Interviewer: The target is General stress protein 26 from Bacillales, possibly just one domain of it.

Target sequence: MTSVRDEILEVLNREKIGTMATVENGKPYSRYMTFQHEDFVLYTVTNKHSEKMEELRKNPYTHILYGYENGGFGDTYVEIEGKLTEVHEEGIKNKLAEFFTSIFIGNQDEMVTLKIEPIRMRLMNKKGQPPKELEFSNDH

Starting binder: GYYDVDRLIERVRNFNAESARMVLVYLEEMEEDGAYPALFESKREFDRFVRYAERRYEEAKEAERQ

This is the structural model for those sequences.
Amino acid sequence: MTSVRDEILEVLNREKIGTMATVENGKPYSRYMTFQHEDFVLYTVTNKHSEKMEELRKNPYTHILYGYENGGFGDTYVEIEGKLTEVHEEGIKNKLAEFFTSIFIGNQDEMVTLKIEPIRMRLMNKKGQPPKELEFSNDH
Amino acid sequence: GYYDVDRLIERVRNFNAESARMVLVYLEEMEEDGAYPALFESKREFDRFVRYAERRYEEAKEAERQ
Repeated sequence: MTSVRDEILEVLNREKIGTMATVENGKPYSRYMTFQHEDFVLYTVTNKHSEKMEELRKNPYTHILYGYENGGFGDTYVEIEGKLTEVHEEGIKNKLAEFFTSIFIGNQDEMVTLKIEPIRMRLMNKKGQPPKELEFSNDH
Repeated sequence: GYYDVDRLIERVRNFNAESARMVLVYLEEMEEDGAYPALFESKREFDRFVRYAERRYEEAKEAERQ
């Protein structure tokens, strides 16, 4: 028997691409992003020249659809509500940079590392069953 | 300086479908967010790498389907 935590982690381990929604002046925008994770915390990178960085600082809340890229009906994916913060710790940035620079063909000086602290996750598209939910509390 | 597209092509030439898709995801974001002009010498060079990465993705995806 597999817990919802294990099922969500399985999706996070299997998939690396999701859509990330942001809010600019009260309007939603989304795009595909590539992620890494440690436990339930997600990391992604963007280019420091990206115009979206100012808007993310104004409204750091995001919603991610994770793992539904292949387009198959019945595939399991995860809805993720979270809060974005910029990572400034060089040790963390260096640990993640090995993966992201191998893919993105840039140097570390061009990347901004974003951390997504999860608020809530829902395991979706599980036929014959309602969505399963995992809540992440900041208190206590 | 600017990325050298021939070297980028060498790096991605043997990427599997997943890795090639991740490259395309980053390139699409870079174009959409206005970042590519600081990183590529020209739009023509940017587009040249995008087209290569698209071909690599489709080739790898087909090979993995068998």

Designer: All structures and outcomes here are model predictions, untested by experiment.

Interviewer: The first round combines R21M, Y26K and E29R. Binder Arg21 touches target Ile17 and pairs with Glu69. Binder Tyr26 hydrogen-bonds to target Asn47 and touches Phe104. Binder Glu29 touches target Met33, hydrogen-bonds to Thr46 and pairs with Lys52. What happens to binding?

Designer: It is predicted to get much weaker, with no reliable placement of the binder. Both salt bridges are forfeited, and Arg29 might repel target Lys52, but the three effects can't be separated.

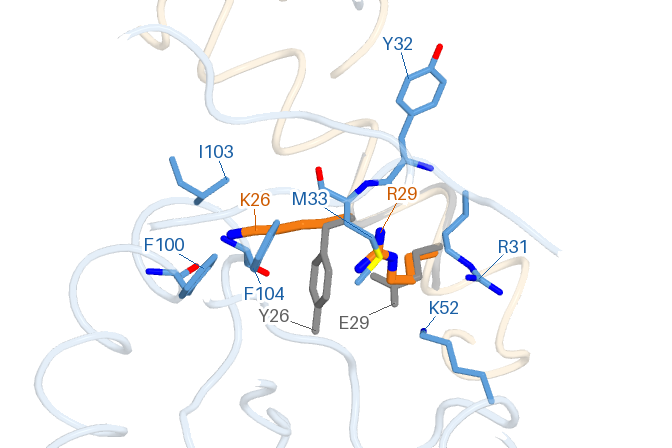
Y26K and E29R on the earlier pose near target Met33, Lys52 and Phe104, with old side chains gray, new ones orange and target residues blue. The close-ups each come from a single predicted structure, whose polar contacts are dashed; a bond that most other predictions lack is treated as absent in the text.

Interviewer: Back on the starting design come Y26M, L39G and A63E. Besides Tyr26's contacts, binder Leu39 touches target Glu110, while Ala63 has no steady partner. Your best estimate?

Designer: Binding strengthens greatly, by this estimate, making this the current lead. The pose shifts: Met26 lies against target Val45 and Phe100, and binder Tyr3 and Leu8 reach target Phe104. Gly39 and Glu63 make no lasting contact. Flexible methionine may suit that greasy patch, though no mutation can be credited alone.

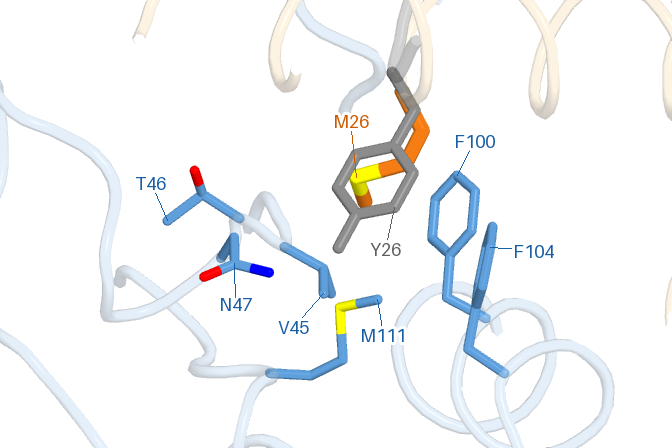
Y26M near target Val45, Phe100 and Phe104.

Interviewer: In the binder's second helix, Val25 rests on target Ile17, Tyr32 and Met33. Does V25R tighten or loosen the modelled complex?

Designer: It loosens it greatly. Arg25 only grazes target Ile17, Tyr32 and Thr34. A long, charged side chain probably fits poorly where compact valine meets a largely nonpolar surface.

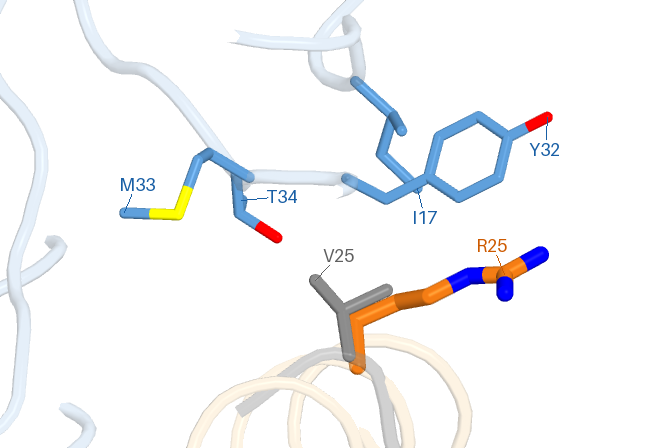
V25R near target Ile17, Tyr32, Met33 and Thr34.

Interviewer: Tyr3, in the binder's opening loop, contacts target Phe104 and Asn107. Might Y3H be expected to bind more poorly?

Designer: Yes, much poorer binding is expected. His3 merely brushes target Ile105. Its smaller, more polar ring seems unable to replace tyrosine's packing.

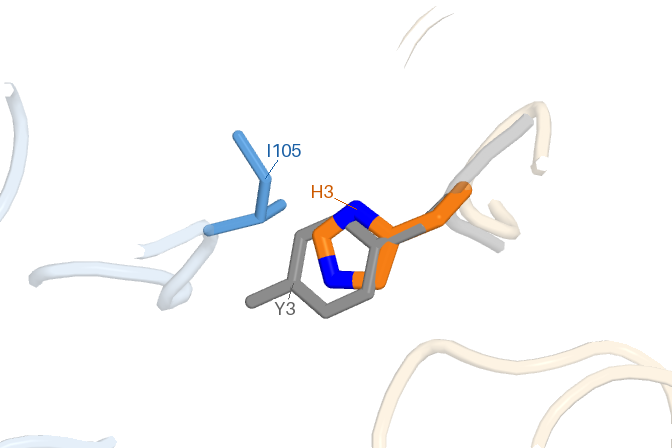
Y3H near target Ile105, with the old binder overlaid on the new pose.

Interviewer: Binder Val23 touches target Phe99, binder Met30 touches target Phe104, and Gly39 has no stable contact. Could V23L, M30I and G39I boost affinity?

Designer: No, they sharply reduce predicted binding, and no dependable pose emerges. All three new residues are hydrophobic, so shape or backbone freedom may matter, but there are no contacts to settle it.

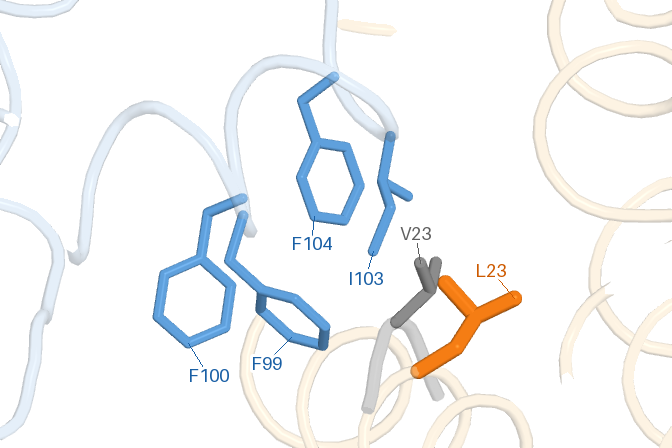
V23L near target Phe99, Phe100, Ile103 and Phe104.

Interviewer: Binder Glu29 still engages target Met33, Thr46 and Lys52. What happens with E29I alone?

Designer: Predicted binding gets much weaker, and the binder's position becomes uncertain. Isoleucine can form neither the hydrogen bond nor the salt bridge, which likely explains the loss.

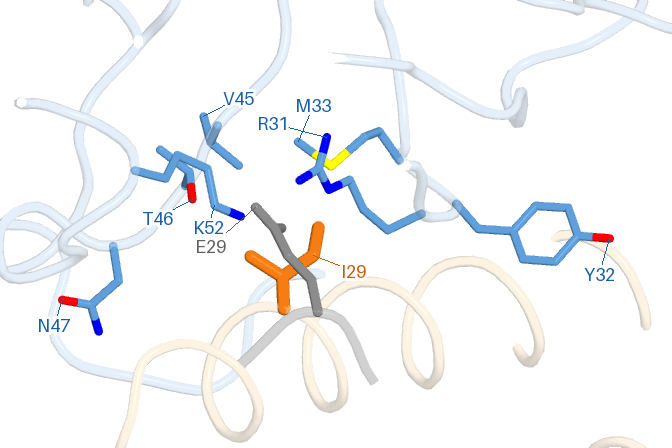
E29I near target Met33, Thr46 and Lys52.

Interviewer: How do you rate R21F, V23I and E29Y? They replace the binder's salt-bridge partners for target Glu69 and Lys52, and the valine against target Phe99.

Designer: Binding weakens greatly, by this estimate, without a trustworthy pose. Aromatic rings presumably can't stand in for the charge pairs, though Ile23 could contribute too.

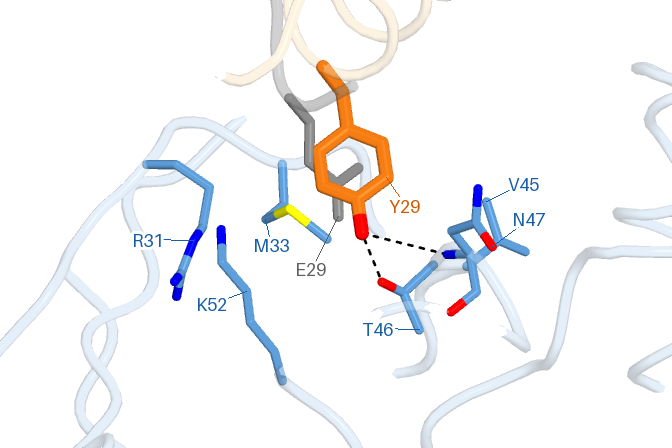
E29Y near target Met33, Thr46 and Lys52.

Interviewer: Next are Y3H, F40I and F49Y. All three old binder residues meet target Phe104, Phe40 only faintly. Is the modelled complex tighter or looser?

Designer: Far looser. Tyr49 keeps its contact, but His3 and Ile40 have no steady ones. The pose moves, and binder Leu8 and Arg11 leave target Ile103. Y3H was already costly alone, so the other two may not be to blame.

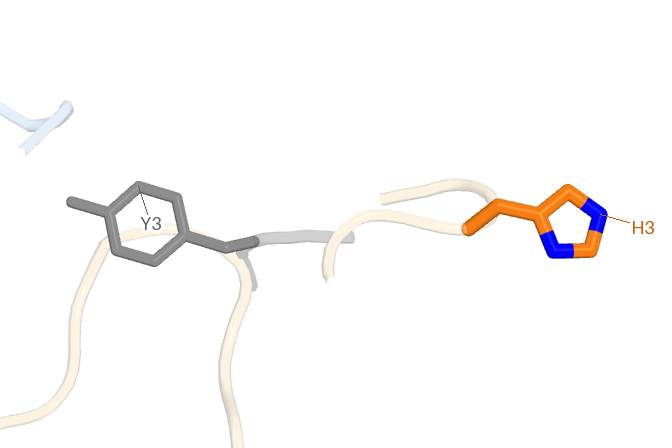
Y3H with the old binder overlaid on the new pose, and no target residue near enough to draw.

Interviewer: Now Y3R, R21E and L27Y. Binder Tyr3 and Leu27 both touch target Phe104, and binder Arg21 pairs with target Glu69. Would you expect poorer binding?

Designer: Yes, far poorer binding is expected. In a shifted pose, Tyr27 keeps target Phe104 and adds a hydrogen bond to Ile105's backbone. But Arg3 finds no steady partner, and Glu21 touches target Ile17 without the salt bridge. Those losses plausibly outweigh the gain.

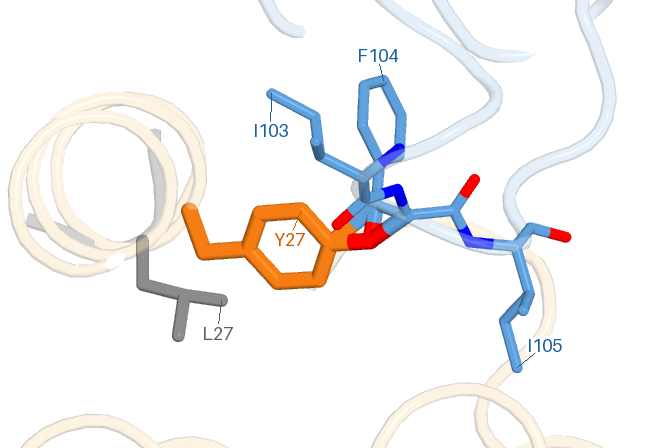
L27Y near target Ile103, Phe104 and Ile105.

Interviewer: Arg11, in the binder's first helix, hydrogen-bonds to target Ile103's backbone and lies against Ile103 and Ile105. Could R11K improve affinity?

Designer: No, it reduces predicted binding, though less severely than the earlier losses. Lys11 still touches target Ile103, but bonds to Ser102's backbone instead and loses Ile105. With charge preserved, arginine's reach and broad tip probably make the difference.

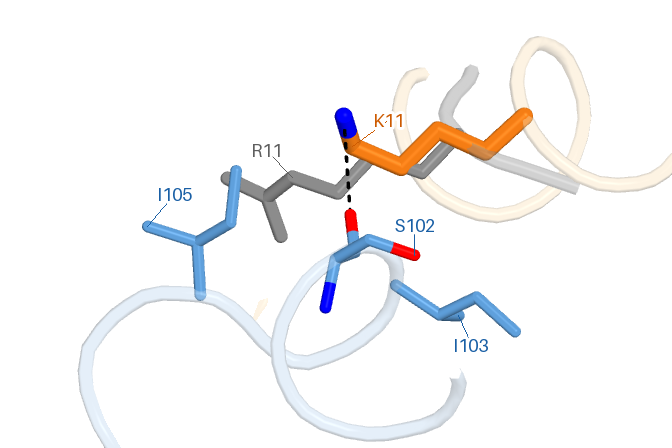
R11K near target Ser102, Ile103 and Ile105.

Interviewer: What happens with R11M, E29N and A35T? Alongside the Arg11 and Glu29 contacts we've covered, binder Ala35 sits against target Asn47.

Designer: Binding is predicted to fall steeply. Met11 hardly reaches target Ile103, and Thr35 has no steady contact. Asn29 touches target Met33 and bonds to Tyr32's backbone, but loses Thr46 and Lys52. Several anchors go together, so the cost may be shared.

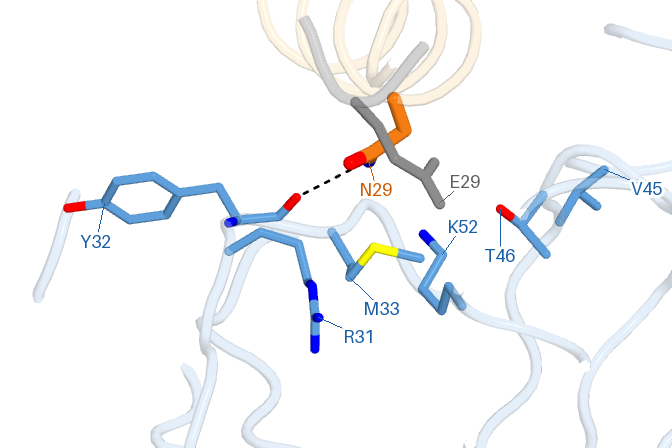
E29N near target Tyr32, Met33, Thr46 and Lys52.

Interviewer: What is your estimate for G1T, V23W and M30I? Binder Gly1 has no regular partner, while Val23 and Met30 touch target Phe99 and Phe104, respectively.

Designer: Much weaker binding, by this estimate. Thr1 stays unengaged, Trp23 meets target Ile103 and Ile105, and Ile30 meets Ile105. The pose changes, taking binder Tyr3 and Leu8 off target Phe104. Tryptophan's bulk might force that shift, but it isn't tested alone.

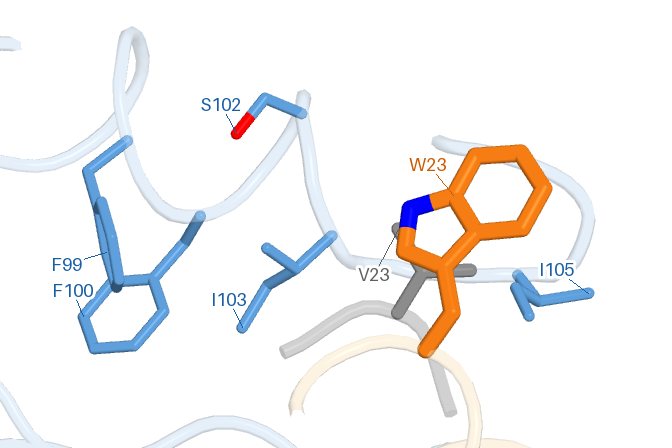
V23W near target Phe99, Ile103 and Ile105.

Interviewer: Binder Leu8 rests on target Ile103 and Phe104, Arg21 pairs with target Glu69, and Ala35 touches target Asn47. Do L8R, R21N and A35M tighten or loosen the model?

Designer: They loosen the modelled complex greatly. Arg8, Asn21 and Met35 retain target Phe104, Ile17 and Asn47, respectively, but the salt bridge disappears, and binder Arg8 and Arg11 lose target Ile103. Putting charge into hydrophobic packing may compound the lost pair.

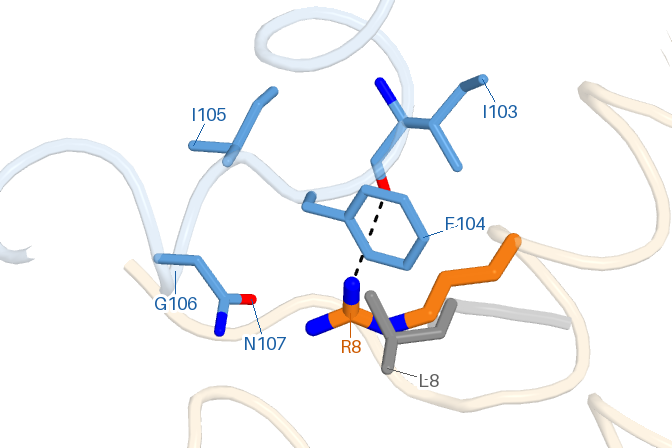
L8R near target Ile103, Phe104 and Ile105.

Interviewer: E29M again replaces the binder glutamate that holds target Met33, Thr46 and Lys52. Might it bind more poorly?

Designer: Yes, much poorer binding is expected. Met29 touches target Thr46, and its backbone bonds to Asn47, but the salt bridge is gone and binder Asp33 stops packing against target Ser50. As with isoleucine, hydrophobic contact seems no substitute for the carboxylate.

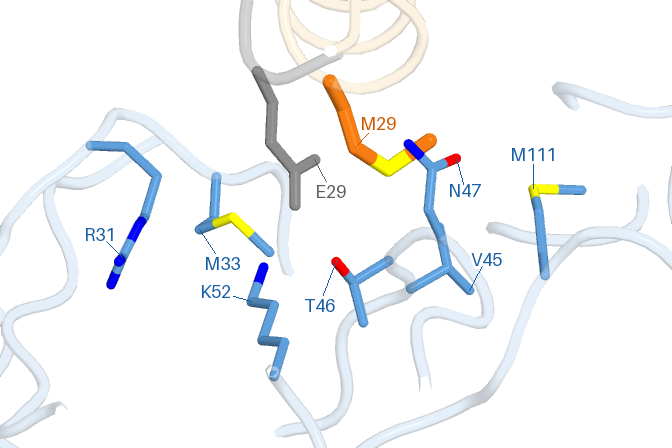
E29M near target Met33, Thr46, Asn47 and Lys52.

Interviewer: Could Y3Q, replacing the binder ring against target Phe104 and Asn107, boost affinity?

Designer: No, predicted binding drops sharply. Gln3 touches target Ile105 and bonds to Gly106's backbone, but the pose shifts and binder Leu8 leaves target Ile103 and Phe104. Together with histidine, this suggests tyrosine's large ring helps seat the region.

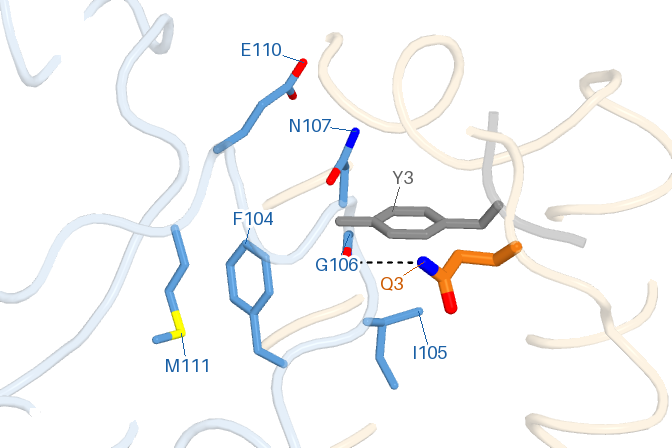
Y3Q near target Phe104, Ile105, Gly106 and Asn107.

Interviewer: Glu32, in the binder's second helix, only skims target Arg31. What happens with E32Q?

Designer: Predicted binding improves, and this becomes the current lead. Gln32 hydrogen-bonds to the backbone of target Ser30. The likely reason is that its amide can donate a hydrogen bond, which charged glutamate cannot, while little contact is sacrificed.

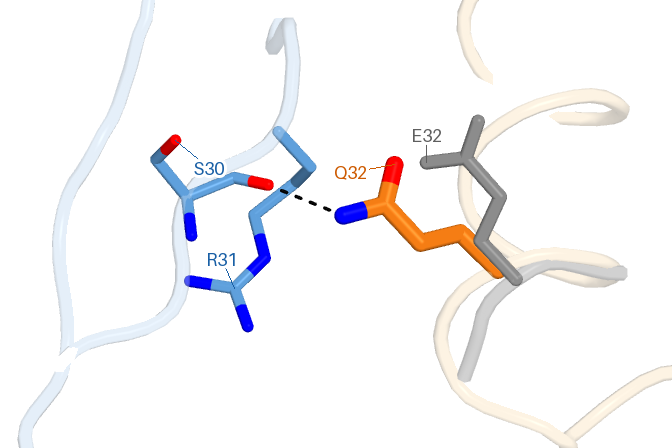
E32Q near target Ser30 and Arg31.

Interviewer: Which design is best overall?

Designer: The one carrying Y26M, L39G, A63E and E32Q. Its modelled interface is confident, and its predicted binding far exceeds the starting design's.

Final binder: GYYDVDRLIERVRNFNAESARMVLVMLEEMEQDGAYPAGFESKREFDRFVRYAERRYEEAKEEERQ

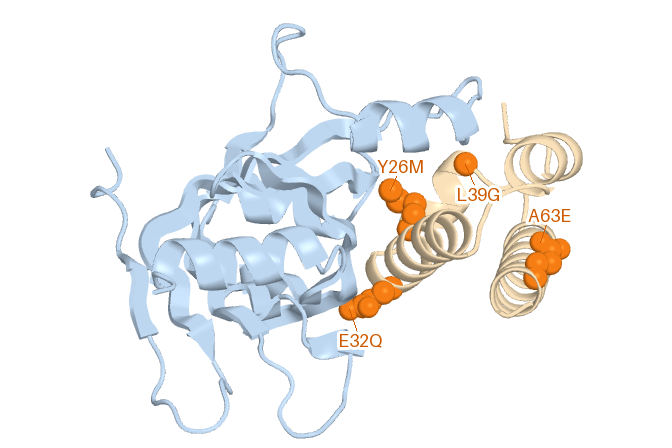
The whole final complex, with the target pale blue, the binder pale orange and side chains that differ from the start as orange spheres.

Interviewer: What does this target want from a binder?

Designer: The predictions favor close hydrophobic packing with specific polar anchors. Target Phe99, Phe100, Ile103 and Phe104 are covered by binder Tyr3, Leu8, Phe15, Met22, Val23, Met26, Leu27, Met30 and Phe49. Position 3 prefers tyrosine's large ring, and position 25 a compact nonpolar residue against target Ile17, Tyr32 and Met33.

Among polar contacts, they favor binder Glu29 for target Thr46 and Lys52, Arg11 for target Ile103's backbone, and Gln32 for target Ser30's backbone. Binder Asp33 also engages target Arg31, Ser50 and Lys52, though it is never varied. Binder Arg21 looks worth keeping for target Glu69, although it only changes in combinations, as does Met26.

The predictions argue against removing the acid at 29, putting charge at 25, or accepting a new hydrogen bond at the expense of established packing.